Nanobody variants against a Lentilactobacillus plasmid stabilization system protein

A loop phenylalanine, just past the end of a helix, marked the site for this nanobody on the plasmid stabilization system protein from Lentilactobacillus. All structures were predicted and all outcomes came from comparing those predictions, so nothing was measured.

Target sequence: MDPYELSFSNDFQISLKQTIAIWESIGIDAGKIQTFVSDINTAVASLKIFPNRFANVDEKYRIPVPTKQIIIGDHYAILYRVKEATHTVEIGPTYNLKQMGITF

Starting nanobody: QVQLVESGGGVVQPGRSLRLSCAASGFPVTHAIMGWYRQAPGKQRELVASIIGARGDINYADSVKGRFTISRDNSKNTMYLQMNSLKPEDTAVYYCATLVTEGGKDVKYWGQGTQVTVSS

Backbone model:
């Protein structure tokens, strides 16, 4: 079976830019930011071949559509959806695991 | 040029152990997106374990948690699957798989497979 295609949502683009902007504003080292972006890229790429390895989190977050999450480092996650009919993975927002509530 | 070669399969009694090896060439395992699948006769291939990226993030199927351990040795460019407390339901052909970027496209590669048979 061919790898899944990725579809990057507006939520992903906005949330990632916001996270990086916050880190830069409080002086987080550029090397740590680069590592975080690299970890995201590797994690998202892994979903093209192993997208179903994580359990659903849609009930936990009260999301009306089947949704999964992938953990990035110790403190962040990305929500995503596997769309079997189109053989795609829709990449949703990046969020801090300590924050209250998330929408996607 | 990318190649994956599995070894270490065999016939064993229930409760025994085997260690599978996946020798990789054409890419370094250090940062790779890699995993083990298995396919029993008449069934679909199922993901058994994965090891992802430089951090070595690991995931296991529920059916093998606590019994199987995935690892890699960067000096030998090899991924391993240590299989303990083997059960008859672990009988399958085991494949290693990886995702490699070539010419701007991500390509999935499989090894040839190695047979594991657990029977009394």
């Amino acid at each position: 079976m061919d790898p899944y295609e990725l579809s990057f949502s507006n939520d992903f683009q906005i949330s990632l830019k916001q996270t990086i902007a916050i880190w830069e504003s409080i002086g987080i080292d550029a090397g740590k930011i680069q590592t975080f972006v690299s970890d995201i890229n590797t994690a998202v790429a892994s979903l093209k071949i192993f997208p179903n390895r994580f359990a659903n989190v849609d009930e936990k977050y009260r999301i009306p559509v089947p949704t999964k999450q992938i953990i990035i480092g110790d403190h962040y996650a990305i929500l995503y959806r596997v769309k079997e009919a189109t053989h795609t993975v829709e990449i949703g927002p990046t969020y801090n695991l300590k924050q209250m509530g998330i929408t996607f | 040029q990318v190649q994956l070669v599995e070894s270490g399969g065999g016939v064993v009694q229930p409760g025994r152990s085997l260690r599978l090896s996946c020798a990789a060439s054409g890419f370094p395992v250090t940062h790779a997106i890699m995993g083990w699948y298995r396919q029993a006769p008449g069934k679909q291939r199922e993901l058994v374990a994965s090891i992802i990226g430089a951090r070595g993030d690991i995931n296991y199927a529920d059916s093998v948690k606590g019994r199987f351990t995935i690892s890699r040795d960067n000096s030998k460019n090899t991924m391993y699957l240590q299989m303990n407390s083997l059960k008859p339901e672990d009988t399958a052909v085991y494949y290693c798989a990886t995702l490699v970027t070539e010419g701007g496209k991500d390509v999935k590669y499989w090894g040839q497979g190695t047979q594991v048979t657990v029977s009394s």

Numbering runs sequentially along each chain and follows no antibody scheme. That phenylalanine, target F50, lay against binder I33 in CDR1, S50 and I52 in CDR2, and framework residues Y37 and L47. In CDR3, binder L99 and K108 covered target P3 and I49. Salt bridges joined binder R55 to target D39 and binder D106 to target K48. Each variant was made from and compared with the template, meaning the best design up to that point.

With T30->S and H31->N, the binder was predicted to hold tighter than the starting template. Neither CDR1 position kept a steady hold on the target before or after, so the contacts did not explain the gain. Both substitutions were carried forward.

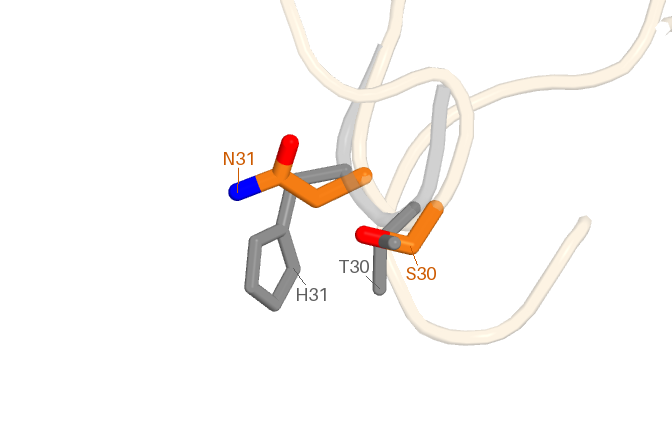
T30->S and H31->N, with old side chains gray and new ones orange; target residues, blue in other close-ups, are too distant to appear. Throughout, dashed lines are the polar contacts of just the one model drawn; a bond that most other predictions lack is treated as absent in the text.

It would seem that N59->W left predicted affinity higher. The CDR2 asparagine had rested against target R53. Tryptophan kept that contact, added a hydrogen bond to the R53 backbone and reached target F54, probably because its broad ring can cover a loop surface while its NH donates a bond. W59 joined the template.

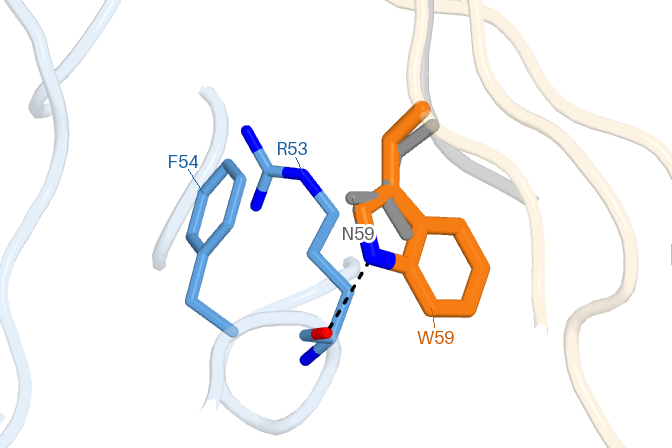
N59->W beside target R53 and F54.

Upon K108->Y, the modelled complex formed less readily. Like lysine, the CDR3 tyrosine lay on target P3 and I49, and it also reached target M1 and hydrogen-bonded to the I49 backbone. Elsewhere, binder W110 met target M1, but binder I52 lost target F50. The ring may have gained its local contacts at the expense of the overall fit.

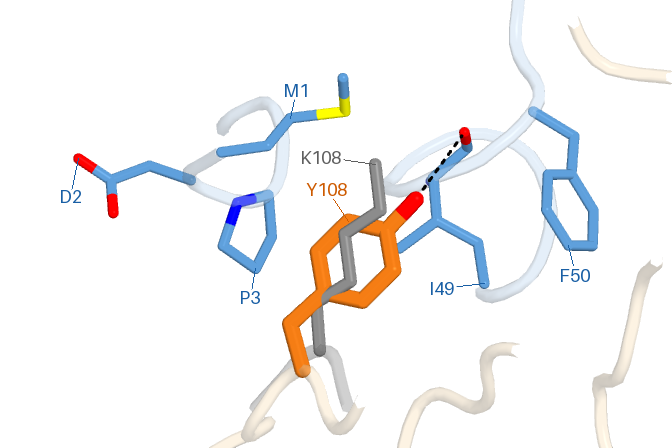
K108->Y with target M1, P3, I49 and F50.

The variant with I33->N and K108->L was predicted to bind far more loosely than the template, and it could not be placed reliably on the target. Binder I33 had covered target A45, S46 and F50, a largely nonpolar patch where an amide would plausibly fit poorly. That effect could not be separated from replacing the lysine over target P3 and I49.

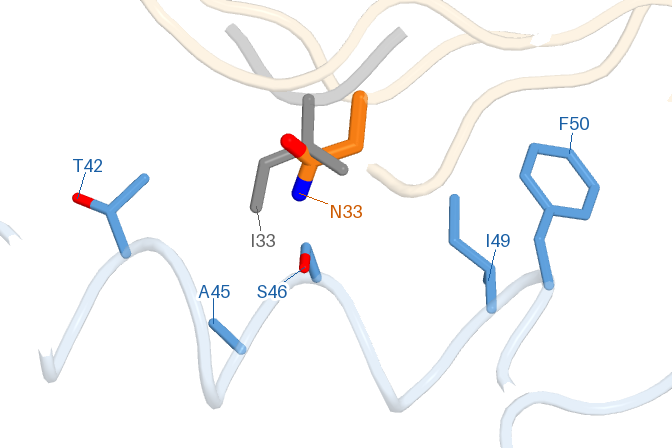
I33->N with target T42, A45, S46, I49 and F50.

Together, R55->I and D106->F appeared to leave computed affinity far lower. No dependable pose emerged. In the template, CDR3 residue D106 paired with target K48, while CDR2 residue R55 only grazed target D39 and G73. Removing the lysine's charge partner was a plausible cause, though neither substitution was tried alone.

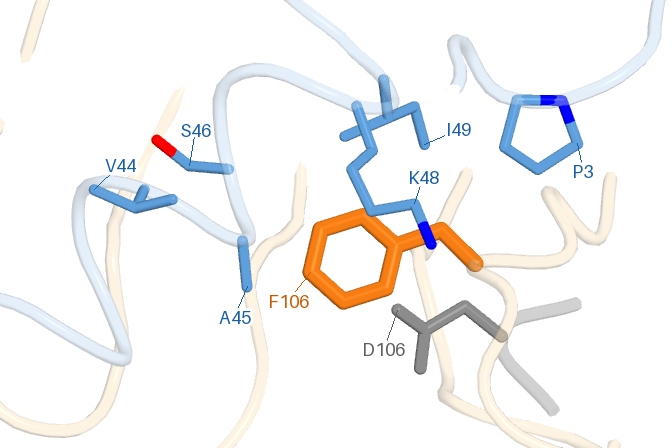
D106->F, overlaid on the template's pose, near target P3, A45, K48 and I49.

Upon L99->I, the complex was predicted to form far less readily. Leucine had fitted against target P3, K48 and I49, whereas its isomer gave no trustworthy placement. Isoleucine is similarly hydrophobic but branches closer to the backbone, which suggested that shape mattered at this CDR3 position.

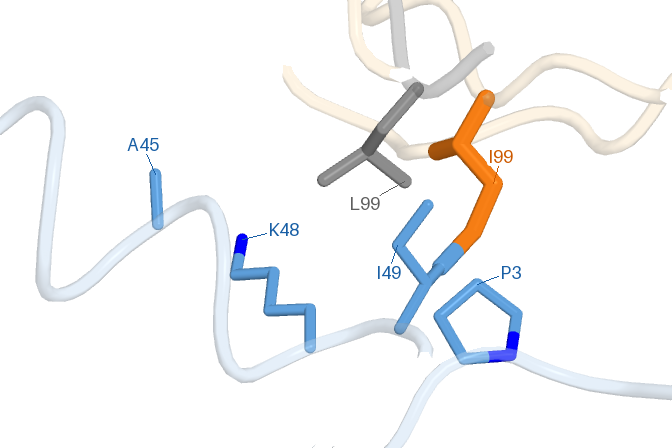
L99->I among target P3, A45, K48 and I49.

With L99->V, the binder was expected to be far looser than the template, and its position on the target was uncertain. Valine shares isoleucine's early branch and is shorter, so it probably could not reproduce leucine's fit against target P3, K48 and I49.

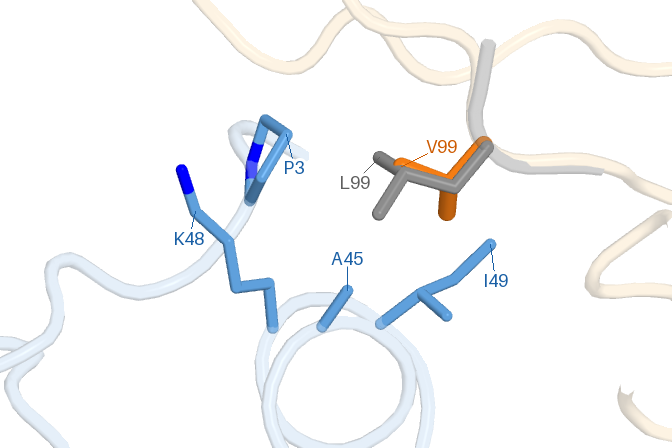
L99->V, overlaid on the template's pose, with target P3, A45, K48 and I49.

It would seem that K108->R left predicted affinity about where it was. Arginine kept the positive charge and the contact with target I49, adding a hydrogen bond to its backbone but giving up target P3. Binder I33 gained target T42 and I49, while binder I52 exchanged target F50 for T42. These shifts may have cancelled out, and the template kept lysine.

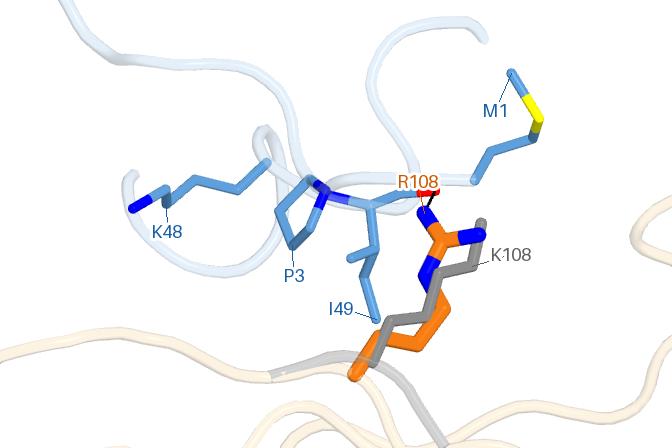
K108->R with target M1, P3, K48 and I49.

Upon I52->Y, the modelled complex formed far less readily. The CDR2 isoleucine had touched target S46 and F50, but tyrosine lay along the target helix at T42, A43 and S46. Binder D106 also picked up target P3. The larger ring apparently could not occupy the space beside F50, and the new contacts did not compensate.

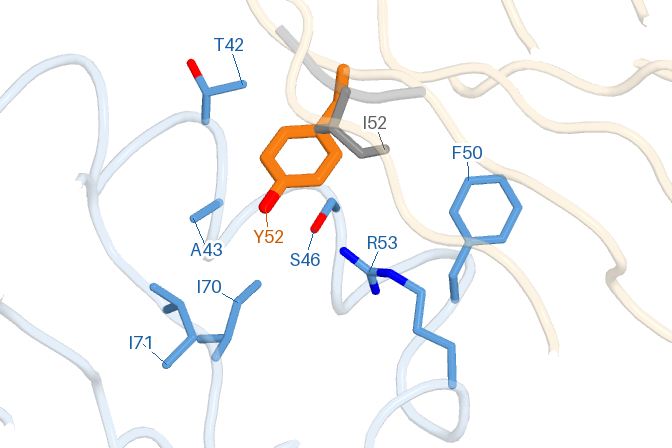
I52->Y with target T42, A43, S46 and F50.

The K108->F variant was predicted to be looser than the template. Phenylalanine added target M1 to the existing contacts with P3 and I49, and binder I33 gained target I49. The contacts alone did not explain the decline, but the matching result with tyrosine suggested that an aromatic ring suited this position poorly.

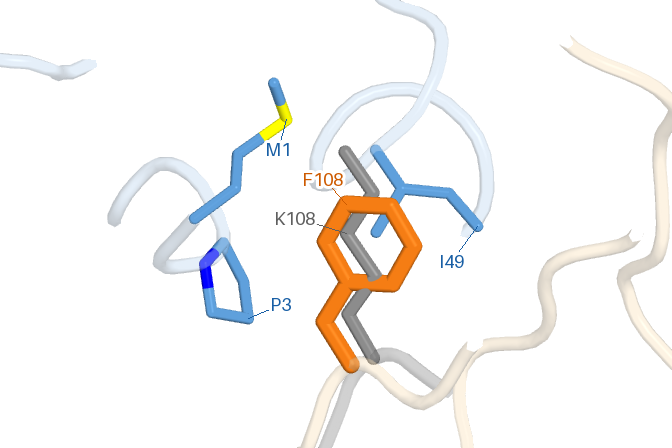
K108->F beside target M1, P3 and I49.

Combining I52->L with L99->F seemed to leave computed affinity far lower, with no credible binding arrangement. The pair altered both the binder's contact with target S46 and F50 and its contact with target P3, K48 and I49. Both new residues were hydrophobic, so a mismatch of shape was likely, although either could have been responsible.

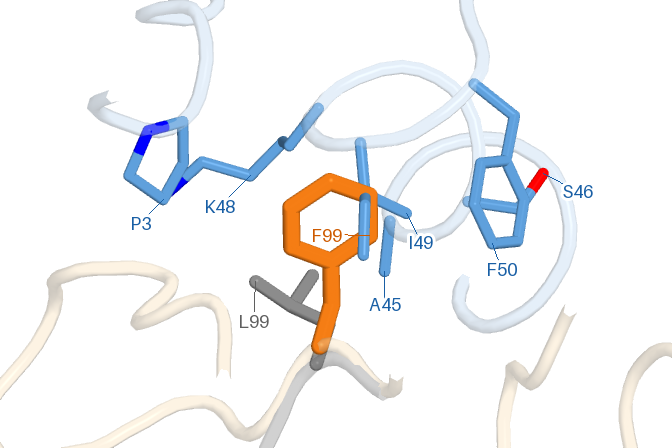
L99->F, overlaid on the template's pose, with target P3, A45, K48 and I49.

Upon W59->Q, the complex was expected to form far less readily, and its geometry was unresolved. Glutamine can donate a hydrogen bond but lacks the flat ring that had covered target R53 and F54. Together with the earlier asparagine, it suggested that an amide could not do tryptophan's job.

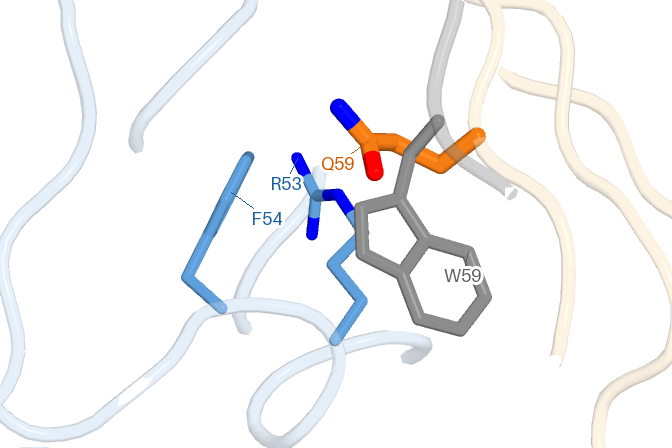
W59->Q beside target R53 and F54.

With G53->H and K108->L, predicted binding was far looser than the template's. The CDR2 glycine had just brushed target T42, and histidine found no lasting partner. Leucine retained target P3 and I49, while binder I33 gained target I49 and binder I52 lost target F50. Replacing a flexible glycine may have distorted CDR2, but the leucine could also have contributed.

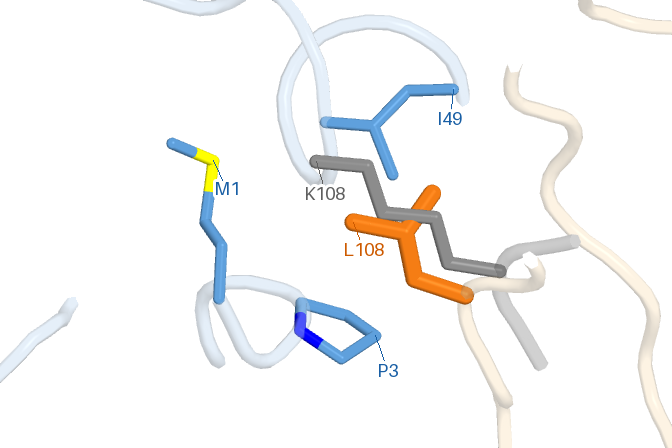
K108->L with target M1, P3 and I49.

It would seem that M34->F left modelled affinity far lower. Both versions of this CDR1 residue made only glancing contact with target F50, yet binder I52 lost F50 and binder I33 gained target I49. This position usually points into the nanobody core, so the ring may have disturbed the loops from beneath.

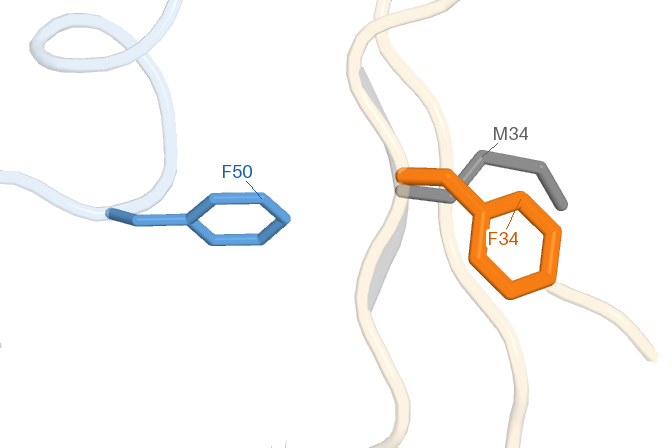
M34->F near target F50.

Upon K108->A, the complex was predicted to form more readily. Alanine kept target P3 and let go of I49. Meanwhile binder I33 reached target I49, binder L99 reached target A45, and framework W110 met target M1. A small side chain may have let the surrounding surface settle better than long or aromatic ones allowed. A108 entered the template.

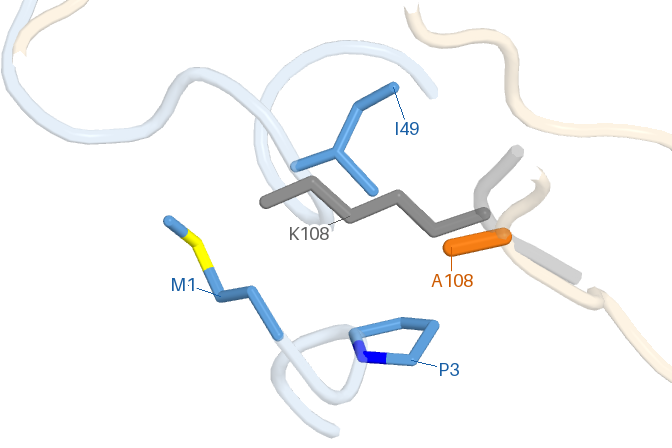
K108->A with target M1, P3 and I49.

The variant carrying W59->N and A108->L was computed to bind far more loosely than the new template. Asparagine still touched target R53 but lost the backbone hydrogen bond and target F54, while leucine touched target I49 as well as P3. The earlier comparison at binder position 59 implicated the loss of tryptophan, but leucine's share remained unknown.

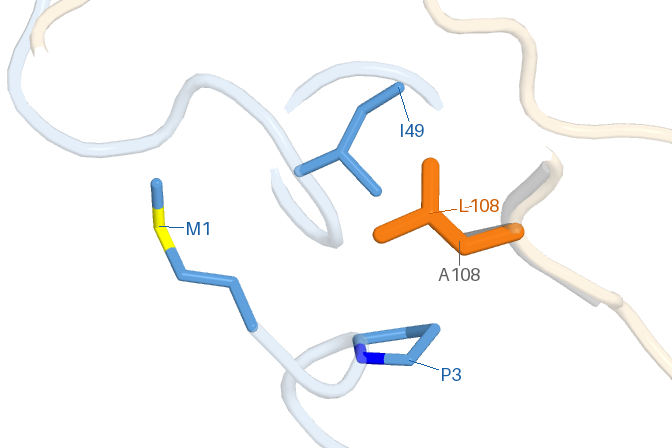
A108->L with target M1, P3 and I49.

Together, I33->V and S50->G appeared to leave predicted affinity far lower, without a reliable docked structure. Binder I33 had spanned target A45, S46, I49 and F50, and binder S50 had also leaned on that phenylalanine. Trimming both probably left the ring poorly enclosed, though their separate effects were unknown.

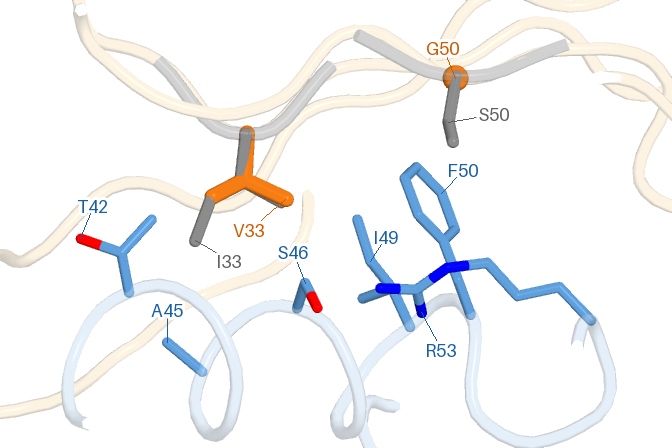
I33->V and S50->G with target A45, S46, I49, F50 and R53.

Upon M34->V and R55->Y, the modelled complex formed far less readily. Binder R55 had made a salt bridge with target D39 in this template, and tyrosine offered only uncharged contact. Valine, like methionine, scarcely reached target F50, and binder I52 lost its contact there. The missing charge, altered support under CDR1, or both could have accounted for the drop.

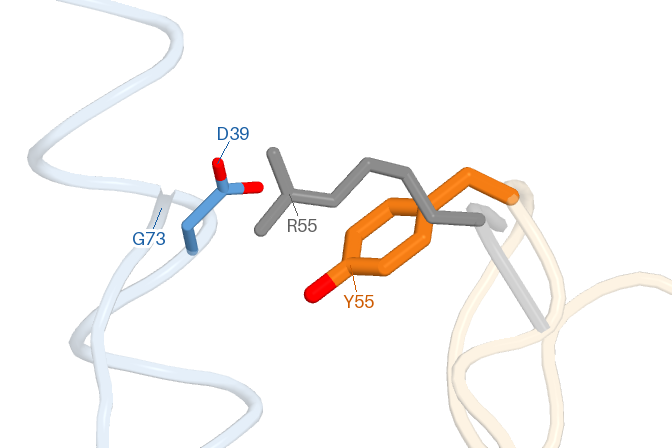
R55->Y with target D39 and G73.

The best design overall carried T30->S, H31->N, N59->W and K108->A. It ranked far above the start in predicted binding, and its interface was modelled with moderate confidence.

Final nanobody: QVQLVESGGGVVQPGRSLRLSCAASGFPVSNAIMGWYRQAPGKQRELVASIIGARGDIWYADSVKGRFTISRDNSKNTMYLQMNSLKPEDTAVYYCATLVTEGGKDVAYWGQGTQVTVSS

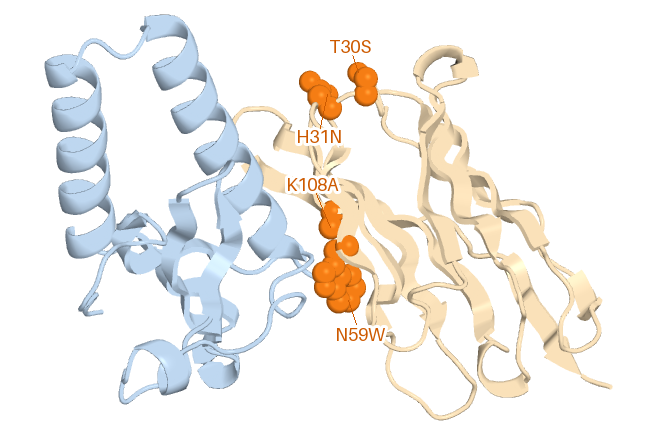
The final complex, with the target pale blue, the binder pale orange and side chains that differ from the start as orange spheres.

The predictions favored a binder that enclosed target F50 with I33, Y37, L47, S50 and I52, with Y37 also hydrogen-bonding to the backbone of target I49. They preferred tryptophan at binder position 59 over target R53 and F54, and leucine's particular shape at 99 against target P3, A45, K48 and I49. At binder position 108, a small alanine beside target P3 fared best, with nearby W110 on target M1. The best design also kept the salt bridges from binder R55 to target D39 and from binder D106 to target K48, although neither was tested alone.

The predictions argued against aromatic rings at binder positions 34, 52 and 108, early-branching side chains at 99, and amides at 59. Paired substitutions that shrank binder I33 and S50, made I33 polar, replaced G53 or removed the salt bridges also fared badly. Across the series, they favored side chains that fitted closely around target I49 and F50, and extra contacts from a larger residue were no assurance of a better design.